The binder covers a largely helical surface of the large ribosomal subunit protein uL29 from Bacteria candidate phyla, where acidic, basic and amide side chains surround exposed leucines. It is a nanobody, and its residues are numbered sequentially rather than by an antibody scheme. All structures and binding outcomes here are computed, and none is measured.

Target sequence: MKVNELRQKSKNELQNVLQEQREKLRLLRFDLSSGKVKNVREIRKTRKNIARTLTILKNNNTIDNIKKYNS

Starting binder sequence: QVQLVESGGGLVQPGGSLRLSCAASGITDYILSMGWYRQAPGKQRELVARSIRDGITNYADSVKGRFTISRDNDKSTVYLQMNSLKPEDTAVYYCNILDKSNISGPYSTSWGQGTQVTVSS

Predicted starting complex, target first:
């Protein structure tokens, strides 16, 4: 998922993306040994999506905290 | 809430084919994965095939090359095409989904009622 698409999402939608990507990661890691060889690229991609989503959520929270502090 | 309707089981000769289907109805916007497990008498339930939303599929080694999981275009129905069936494929086959009922809810697993597949001469 592209960063620009994530930036357009609401906080609630970003939390949904995060939850979905974490569940997907759990499935990719806990699949039977027969599936483990095929998932490395998808695991890396899923981890990147989680990190991007967390960064955007943290940036939003930082802006909100600054507004509360300065008001 | 998702409701699951399984069909397509039955009795077949070795070397034959069956197609299982599992249709999900209700709130289907948050289905992350759909798949099939099976349980033979005296054995533990095992994963047969799984389709994840991104198109990633997983198969048990015992069915690779013989079974194919697929979805229709709207992603509410999953199919298991079973070719070259063997007596060891005899089991109750359960549709399985991982979903949630709303955007902020938890993921949970739902199971179908099971459909019997019997492969005997």
């Amino acid at each position: 998922m592209k960063v620009n698409e994530l930036r357009q999402k609401s906080k609630n939608e970003l939390q949904n993306v995060l939850q979905e990507q974490r569940e997907k990661l759990r499935l990719l890691r806990f699949d039977l040994s027969s599936g483990k060889v095929k998932n490395v690229r998808e695991i890396r991609k899923t981890r990147k999506n989680i990190a991007r989503t967390l960064t955007i959520l943290k940036n939003n929270n930082t802006i909100d905290n600054i507004k509360k502090y300065n008001s | 809430q998702v409701q699951l309707v399984e069909s397509g089981g039955g009795l077949v000769q070795p070397g034959g084919s069956l197609r299982l289907s599992c249709a999900a109805s209700g709130i289907t916007d948050y289905i992350l994965s759909m798949g099939w497990y099976r349980q033979a008498p005296g054995k533990q339930r095992e994963l047969v095939a799984r389709s994840i939303r991104d198109g990633i599929t997983n198969y048990a080694d015992s069915v690779k090359g013989r079974f194919t999981i697929s979805r229709d275009n709207d992603k509410s129905t999953v199919y298991l095409q079973m070719n070259s069936l063997k007596p060891e494929d005899t089991a109750v086959y359960y549709c399985n989904i991982l979903d949630k009922s709303n955007i902020s809810g938890p993921y949970s697993t739902s199971w179908g009622q099971g459909t019997q597949v019997t492969v005997s001469s």

In the starting model, CDR2 residues Arg50, Arg53 and Asp54 form salt bridges with target Asp31, Glu20 and Lys24, respectively, while CDR3 lies along the target from Glu13 to Leu27. Each mutant is built from and compared with the reference, the best design so far.

## Mutant 1

Arginine in place of Gly105 and asparagine in place of Tyr107, both in CDR3, make predicted binding far worse. In the reference, Gly105 makes a backbone hydrogen bond to target Gln19, and Tyr107 covers target Gln19, Glu20 and Glu23. The mutant cannot be placed reliably, so loss of the ring's broad contact is only a possible cause.

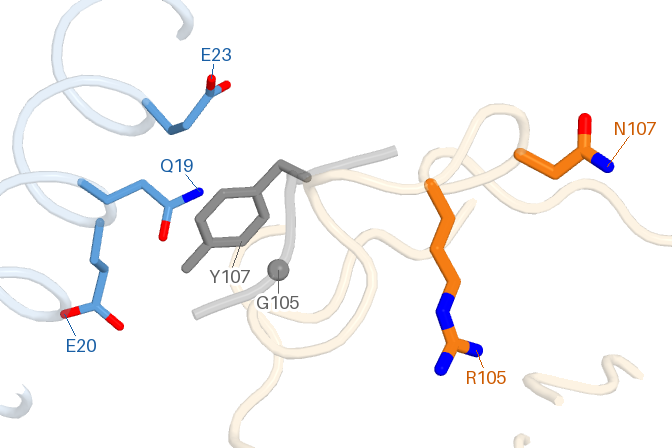
Arg105 and Asn107 are overlaid on the reference pose near target Gln19, Glu20 and Glu23, with old side chains gray, new ones orange and target residues blue. Only one of the repeated predictions is pictured each time, with dashes for its possible hydrogen bonds; the discussion ignores those that don't recur across predictions.

## Mutant 2

This mutant has lysine in place of Arg53, arginine in place of Lys100, proline in place of Ser104 and serine in place of Gly105. The reference is predicted to be much the better binder. The mutations may disturb Arg53's salt bridge and Lys100's hydrogen bonds to target Asn16 and Gln19, but no dependable pose shows what fails.

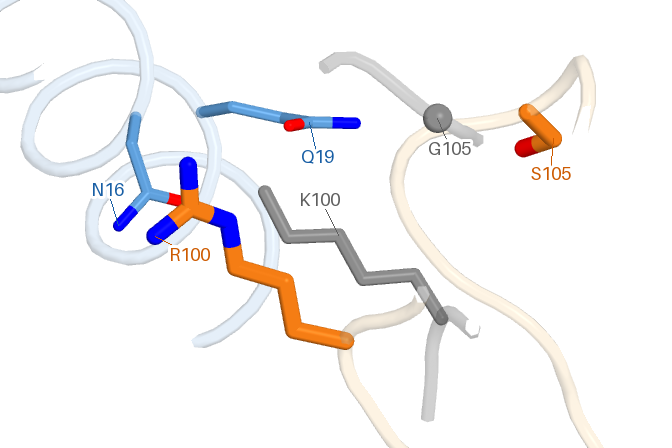
Arg100 and Ser105 are overlaid on the reference pose beside target Asn16 and Gln19.

## Mutant 3

The sequence with valine in place of Ser33 (CDR1) and leucine in place of Ile103 (CDR3) is predicted to bind far more loosely. Ser33 only grazes target Leu27, and Ile103 rests against target Glu13 and Asn16. These contacts do not explain why such modest changes leave the pose unresolved.

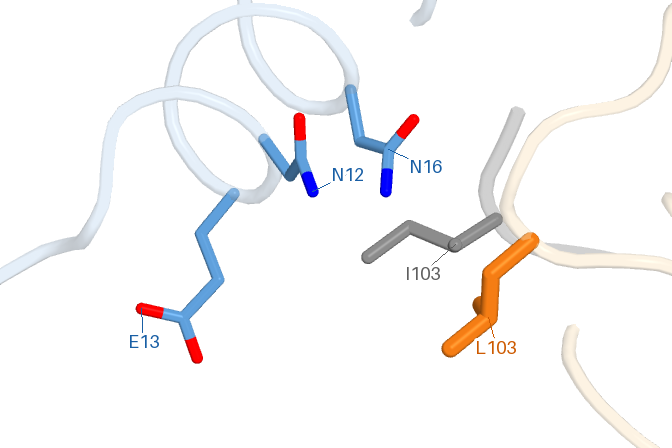
Leu103 is shown with target Asn12, Glu13 and Asn16.

## Mutant 4

Aspartate in place of Asn58 (CDR2) with arginine in place of Lys100 (CDR3) is computed to be unfavorable. Asn58 hydrogen-bonds to target Asp31, which an aspartate would plausibly repel. The binder adopts a different pose, where Asp58 has no stable partner and Arg100 brushes target Val37 instead of bonding to Asn16 and Gln19.

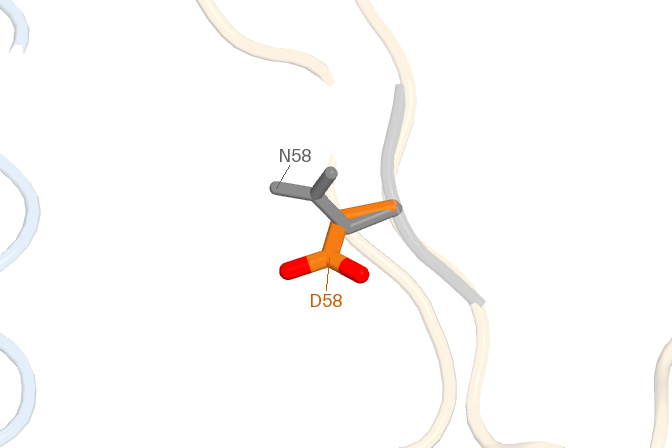
Asp58 is shown with the reference binder overlaid on the new pose.

## Mutant 5

With tyrosine in place of Arg53 and phenylalanine in place of Ile56, both in CDR2, predicted recognition of the target is better. Tyr53 trades the salt bridge for packing against target Glu20 and hydrogen bonds to Glu20 and Gln21. Phe56 keeps the contact with target Glu42 and also reaches Leu28, a suitable nonpolar partner for its ring.

Elsewhere, binder Glu46 gains a salt bridge to target Lys36, binder Leu47 meets target Asp31, and binder Asn58 bonds to the backbone of target Lys38. Either mutation could be responsible, and both pass into the new reference.

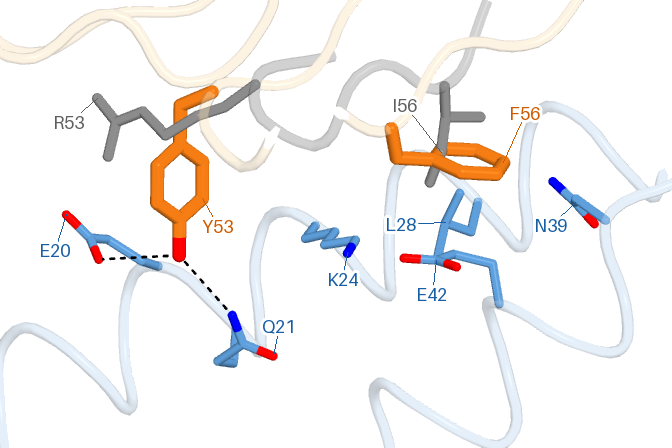
Tyr53 and Phe56 are shown with target Glu20, Gln21, Leu28 and Glu42.

## Mutant 6

Serine in place of Tyr53, glutamate in place of Asn58, valine in place of Ile103 and tryptophan in place of Tyr107 make modelled binding far worse. Ser53 hardly reaches target Glu20, and Trp107 loses target Gln19, although Val103 still meets target Asn16. Glu58 bonds to target Asn39 instead of the Lys38 backbone and lies near Asp31, suggesting repulsion. Bonds to target Lys36 and Gln19 also disappear.

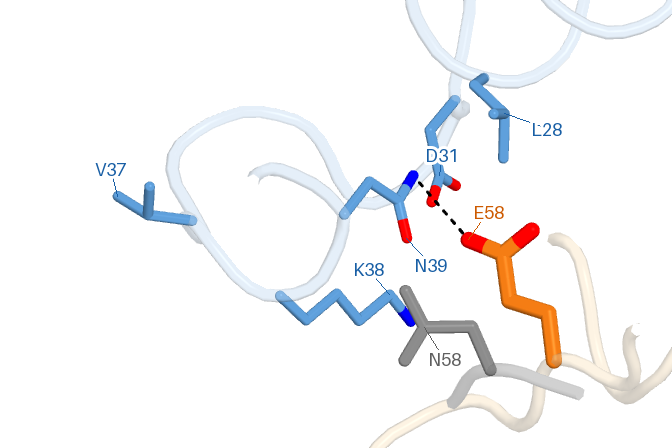
Glu58 is shown with target Asp31, Val37, Lys38 and Asn39.

## Mutant 7

The mutations are proline in place of Leu32, arginine in place of Tyr53, aspartate in place of Asn58 and tyrosine in place of Gly105. Of the two designs, the reference is expected to bind far better. No reliable pose emerges, but proline may remove Leu32's packing against target Glu20 and Glu23, and Asp58 may repel target Asp31.

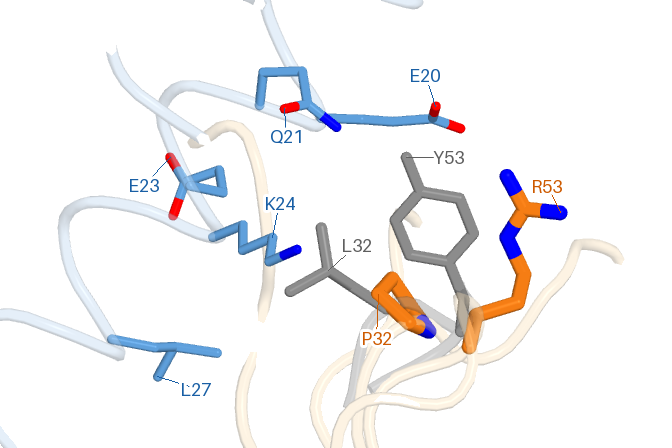
Pro32 and Arg53 are overlaid on the reference pose near target Glu20, Gln21 and Glu23.

## Mutant 8

With aspartate in place of Ser33, asparagine in place of Tyr53, glycine in place of Ile103 and glutamate in place of Tyr107, the binder is predicted to hold far more loosely. Both tyrosines lie against target Glu20 in the reference. Removing their rings and adding negative charge near target Glu20 and Glu23 is plausibly costly, though the mutant's position is uncertain.

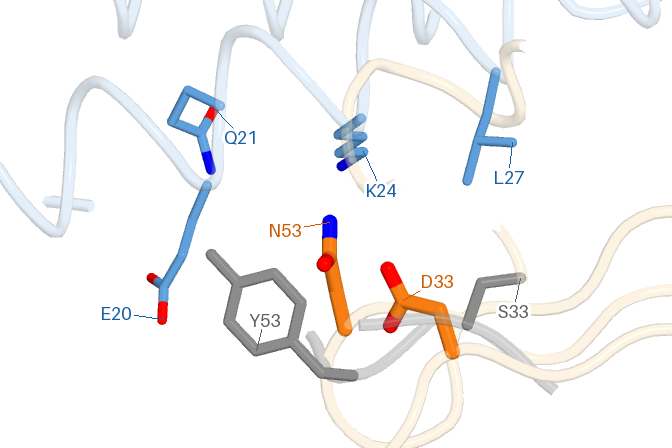
Asp33 and Asn53 are overlaid on the reference pose near target Glu20, Gln21, Lys24 and Leu27.

## Mutant 9

Histidine in place of both Arg50 and Ile103 is predicted to be strongly unfavorable. His50 touches target Leu27 but offers target Asp31 a hydrogen bond instead of a salt bridge, probably a poor exchange because histidine is mostly uncharged. His103 only skims target Asn16 and Gln19. Binder Tyr53 and Asn58 also lose their hydrogen bonds to target Glu20 and Lys38, respectively.

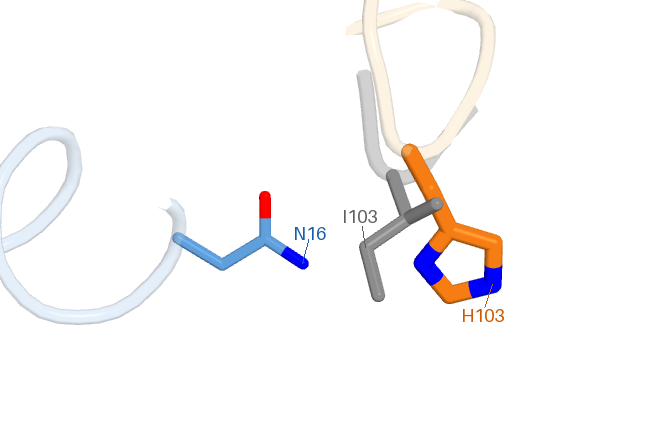
His103 is shown with target Asn16.

## Mutant 10

With serine in place of Leu98, methionine in place of Ile103, asparagine in place of Gly105 and serine in place of Pro106, all in CDR3, computed recognition is better. Ser98 keeps the contact with target Leu27, and its hydroxyl suits the new hydrogen bond to target Glu23. Met103 gives up target Asn16, while Asn105 preserves the backbone bond to target Gln19, which Ser106, like the proline, merely grazes.

Binder Tyr30 gains a hydrogen bond to target Glu20, and binder Tyr37 engages target Phe30 and Asp31. Binder Tyr53 and Glu46 release target Glu20 and Lys36, respectively. No mutation is isolated as the cause, and all four enter the new reference.

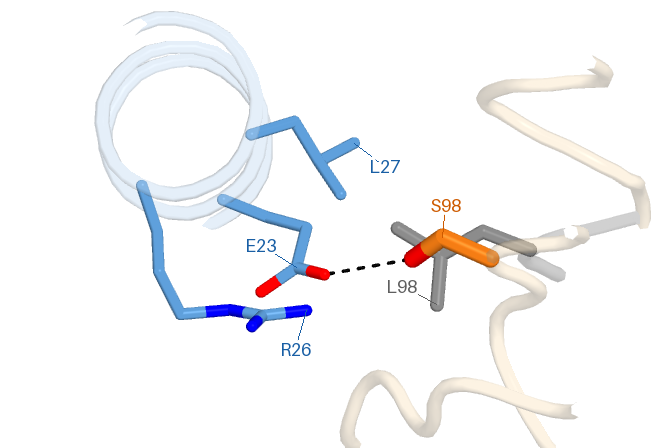
Ser98 is shown with target Glu23, Arg26 and Leu27.

## Mutant 11

Asparagine in place of Ser33, serine in place of Asp54 and arginine in place of both Asn105 and Thr109 make predicted binding far worse. Serine cannot keep Asp54's salt bridge to target Lys24, and Arg109 may repel target Arg26, to which the threonine hydrogen-bonds. Without a trustworthy pose, both explanations remain tentative.

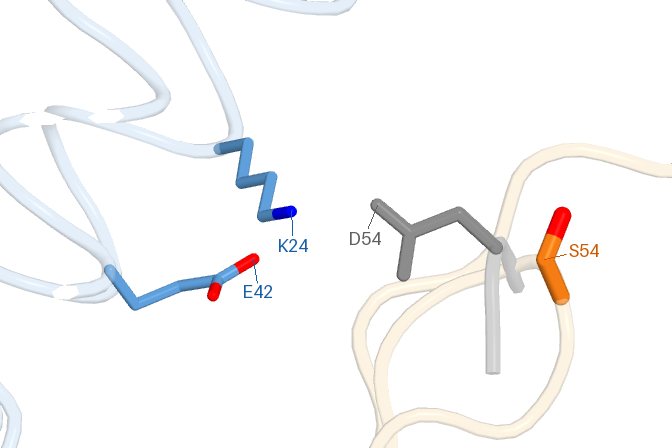
Ser54 is overlaid on the reference pose near target Lys24 and Glu42.

## Mutant 12

This mutant carries arginine in place of Tyr53, isoleucine in place of Phe56, glutamate in place of Asn58 and leucine in place of Ser98. The reference is by far the better predicted binder. In an altered pose, Arg53 pairs with target Asp31 but approaches the like-charged Lys36, and Glu58 pairs with target Arg26. Ile56 moves to target Phe30, and Leu98 meets target Lys24 and Leu27 without bonding to Glu23. The new salt bridges apparently do not repay the lost contacts.

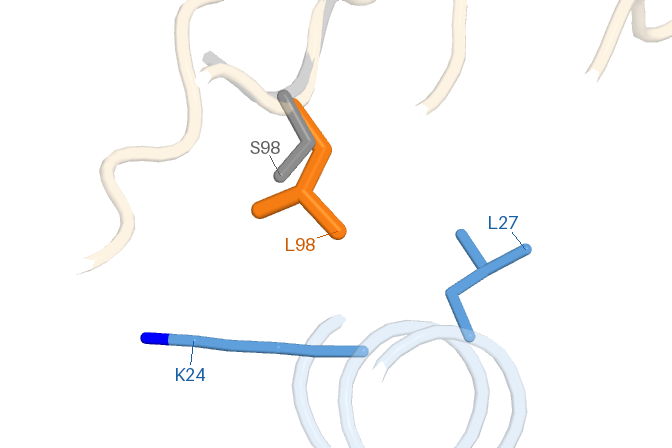
Leu98 is shown with target Lys24 and Leu27, with the reference binder overlaid on the new pose.

## Mutant 13

The sequence with glycine in place of Asp54, isoleucine in place of both Phe56 and Thr57, and glutamate in place of Asn58 is expected to bind far more weakly. Thr57 has no lasting contact, but its mutated CDR2 neighbors hold target Lys24, Leu28, Lys38 and Glu42. Disturbing these together may explain why no clear pose forms.

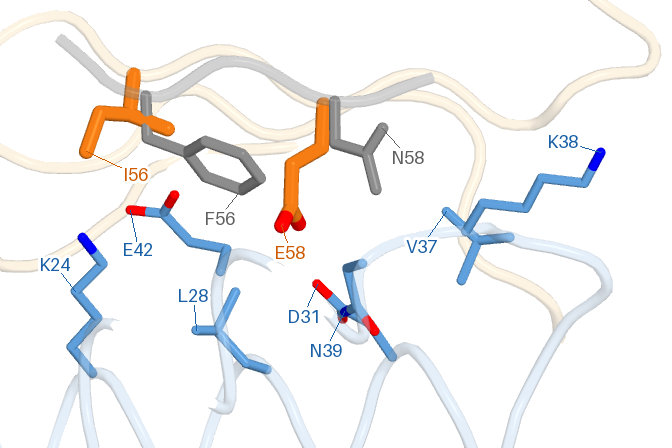
Ile56 and Glu58 are overlaid on the reference pose near target Leu28, Asp31, Lys38 and Glu42.

## Mutant 14

Aspartate in place of Ser33, tryptophan in place of Phe56, tyrosine in place of Ser98 and asparagine in place of Ser106 are together computed to be highly unfavorable. The larger rings may not fit where Phe56 meets target Leu28 and Ser98 meets target Glu23 and Leu27, but the pose is too uncertain to tell.

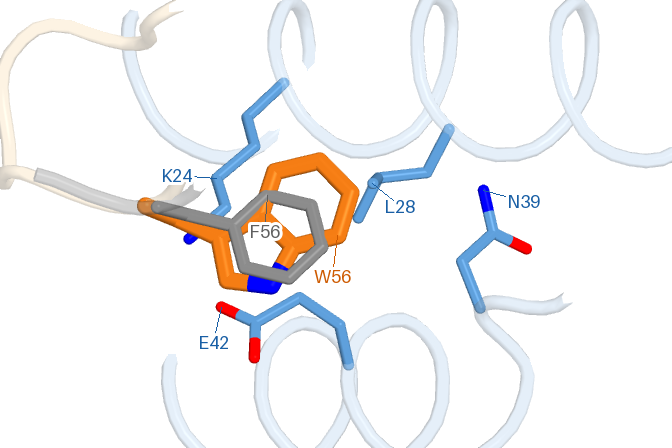
Trp56 is shown with target Lys24, Leu28, Asn39 and Glu42.

## Mutant 15

With histidine in place of both Tyr107 and Thr109, predicted recognition is far poorer. The smaller ring at binder position 107 may cover target Gln19, Glu20 and Glu23 less well, and His109 may forfeit the hydrogen bond to target Arg26. The mutant has no convincing placement.

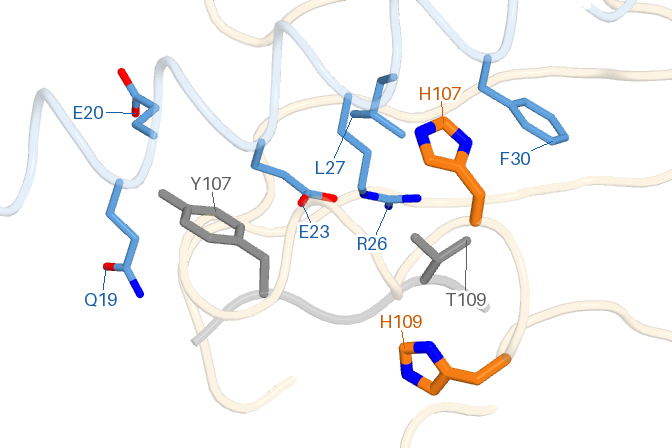
His107 and His109 are overlaid on the reference pose near target Gln19, Glu20, Glu23 and Arg26.

## Mutant 16

Tyrosine in place of Lys100 and asparagine in place of Ser101 make modelled binding far worse. In the reference, Lys100 hydrogen-bonds to target Gln19, whereas Ser101 has no consistent partner. Loss of that bond or a change in CDR3 shape could contribute, but the pose is undetermined.

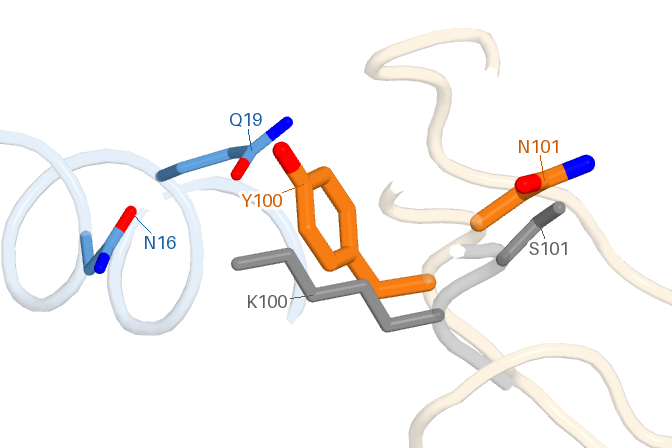
Tyr100 and Asn101 are overlaid on the reference pose near target Asn16 and Gln19.

## Final design

Mutant 10 is the best design and is predicted to bind far better than the start, with moderate confidence in its interface. It carries the new residues Tyr53, Phe56, Ser98, Met103, Asn105 and Ser106.

Final binder sequence: QVQLVESGGGLVQPGGSLRLSCAASGITDYILSMGWYRQAPGKQRELVARSIYDGFTNYADSVKGRFTISRDNDKSTVYLQMNSLKPEDTAVYYCNISDKSNMSNSYSTSWGQGTQVTVSS

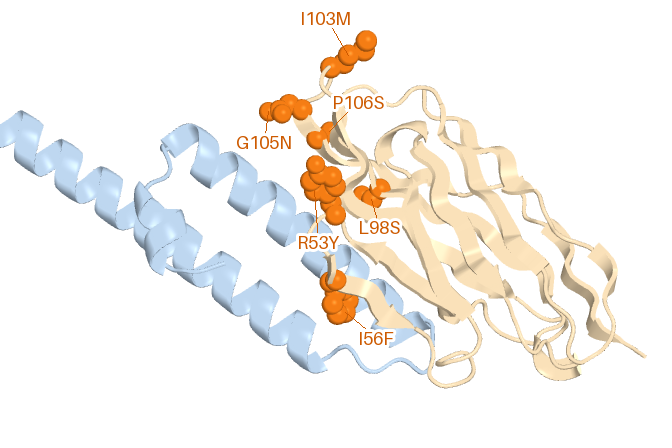
The final complex shows the target in pale blue and the binder in pale orange, with side chains that differ from the start as orange spheres.

## What the predictions favor

The predictions favor complementary charges in CDR2, with Arg50 facing target Asp31 and Asp54 facing target Lys24. Beside them, Phe56 covers target Leu28 and Glu42, and neutral Asn58 bonds to the target's Lys38 backbone. In CDR3, the preferred design uses hydrogen bonds: Ser98 to target Glu23, Thr109 to target Arg26, and Lys100 and Asn105 to target Gln19. Nonpolar and aromatic side chains supply the packing, with binder Leu32 and Tyr107 on target Glu20 and Glu23, and framework Tyr37 and Trp111 on target Phe30. Binder Tyr53 and Met103 are retained without stable contacts.

The predictions disfavor every mutant with an acid at binder position 58, near target Asp31, and every one that replaces binder Ser33, Arg50, Asp54, Lys100 or Tyr107. Each of these changes comes with other mutations, so they are risks to avoid rather than individually established causes.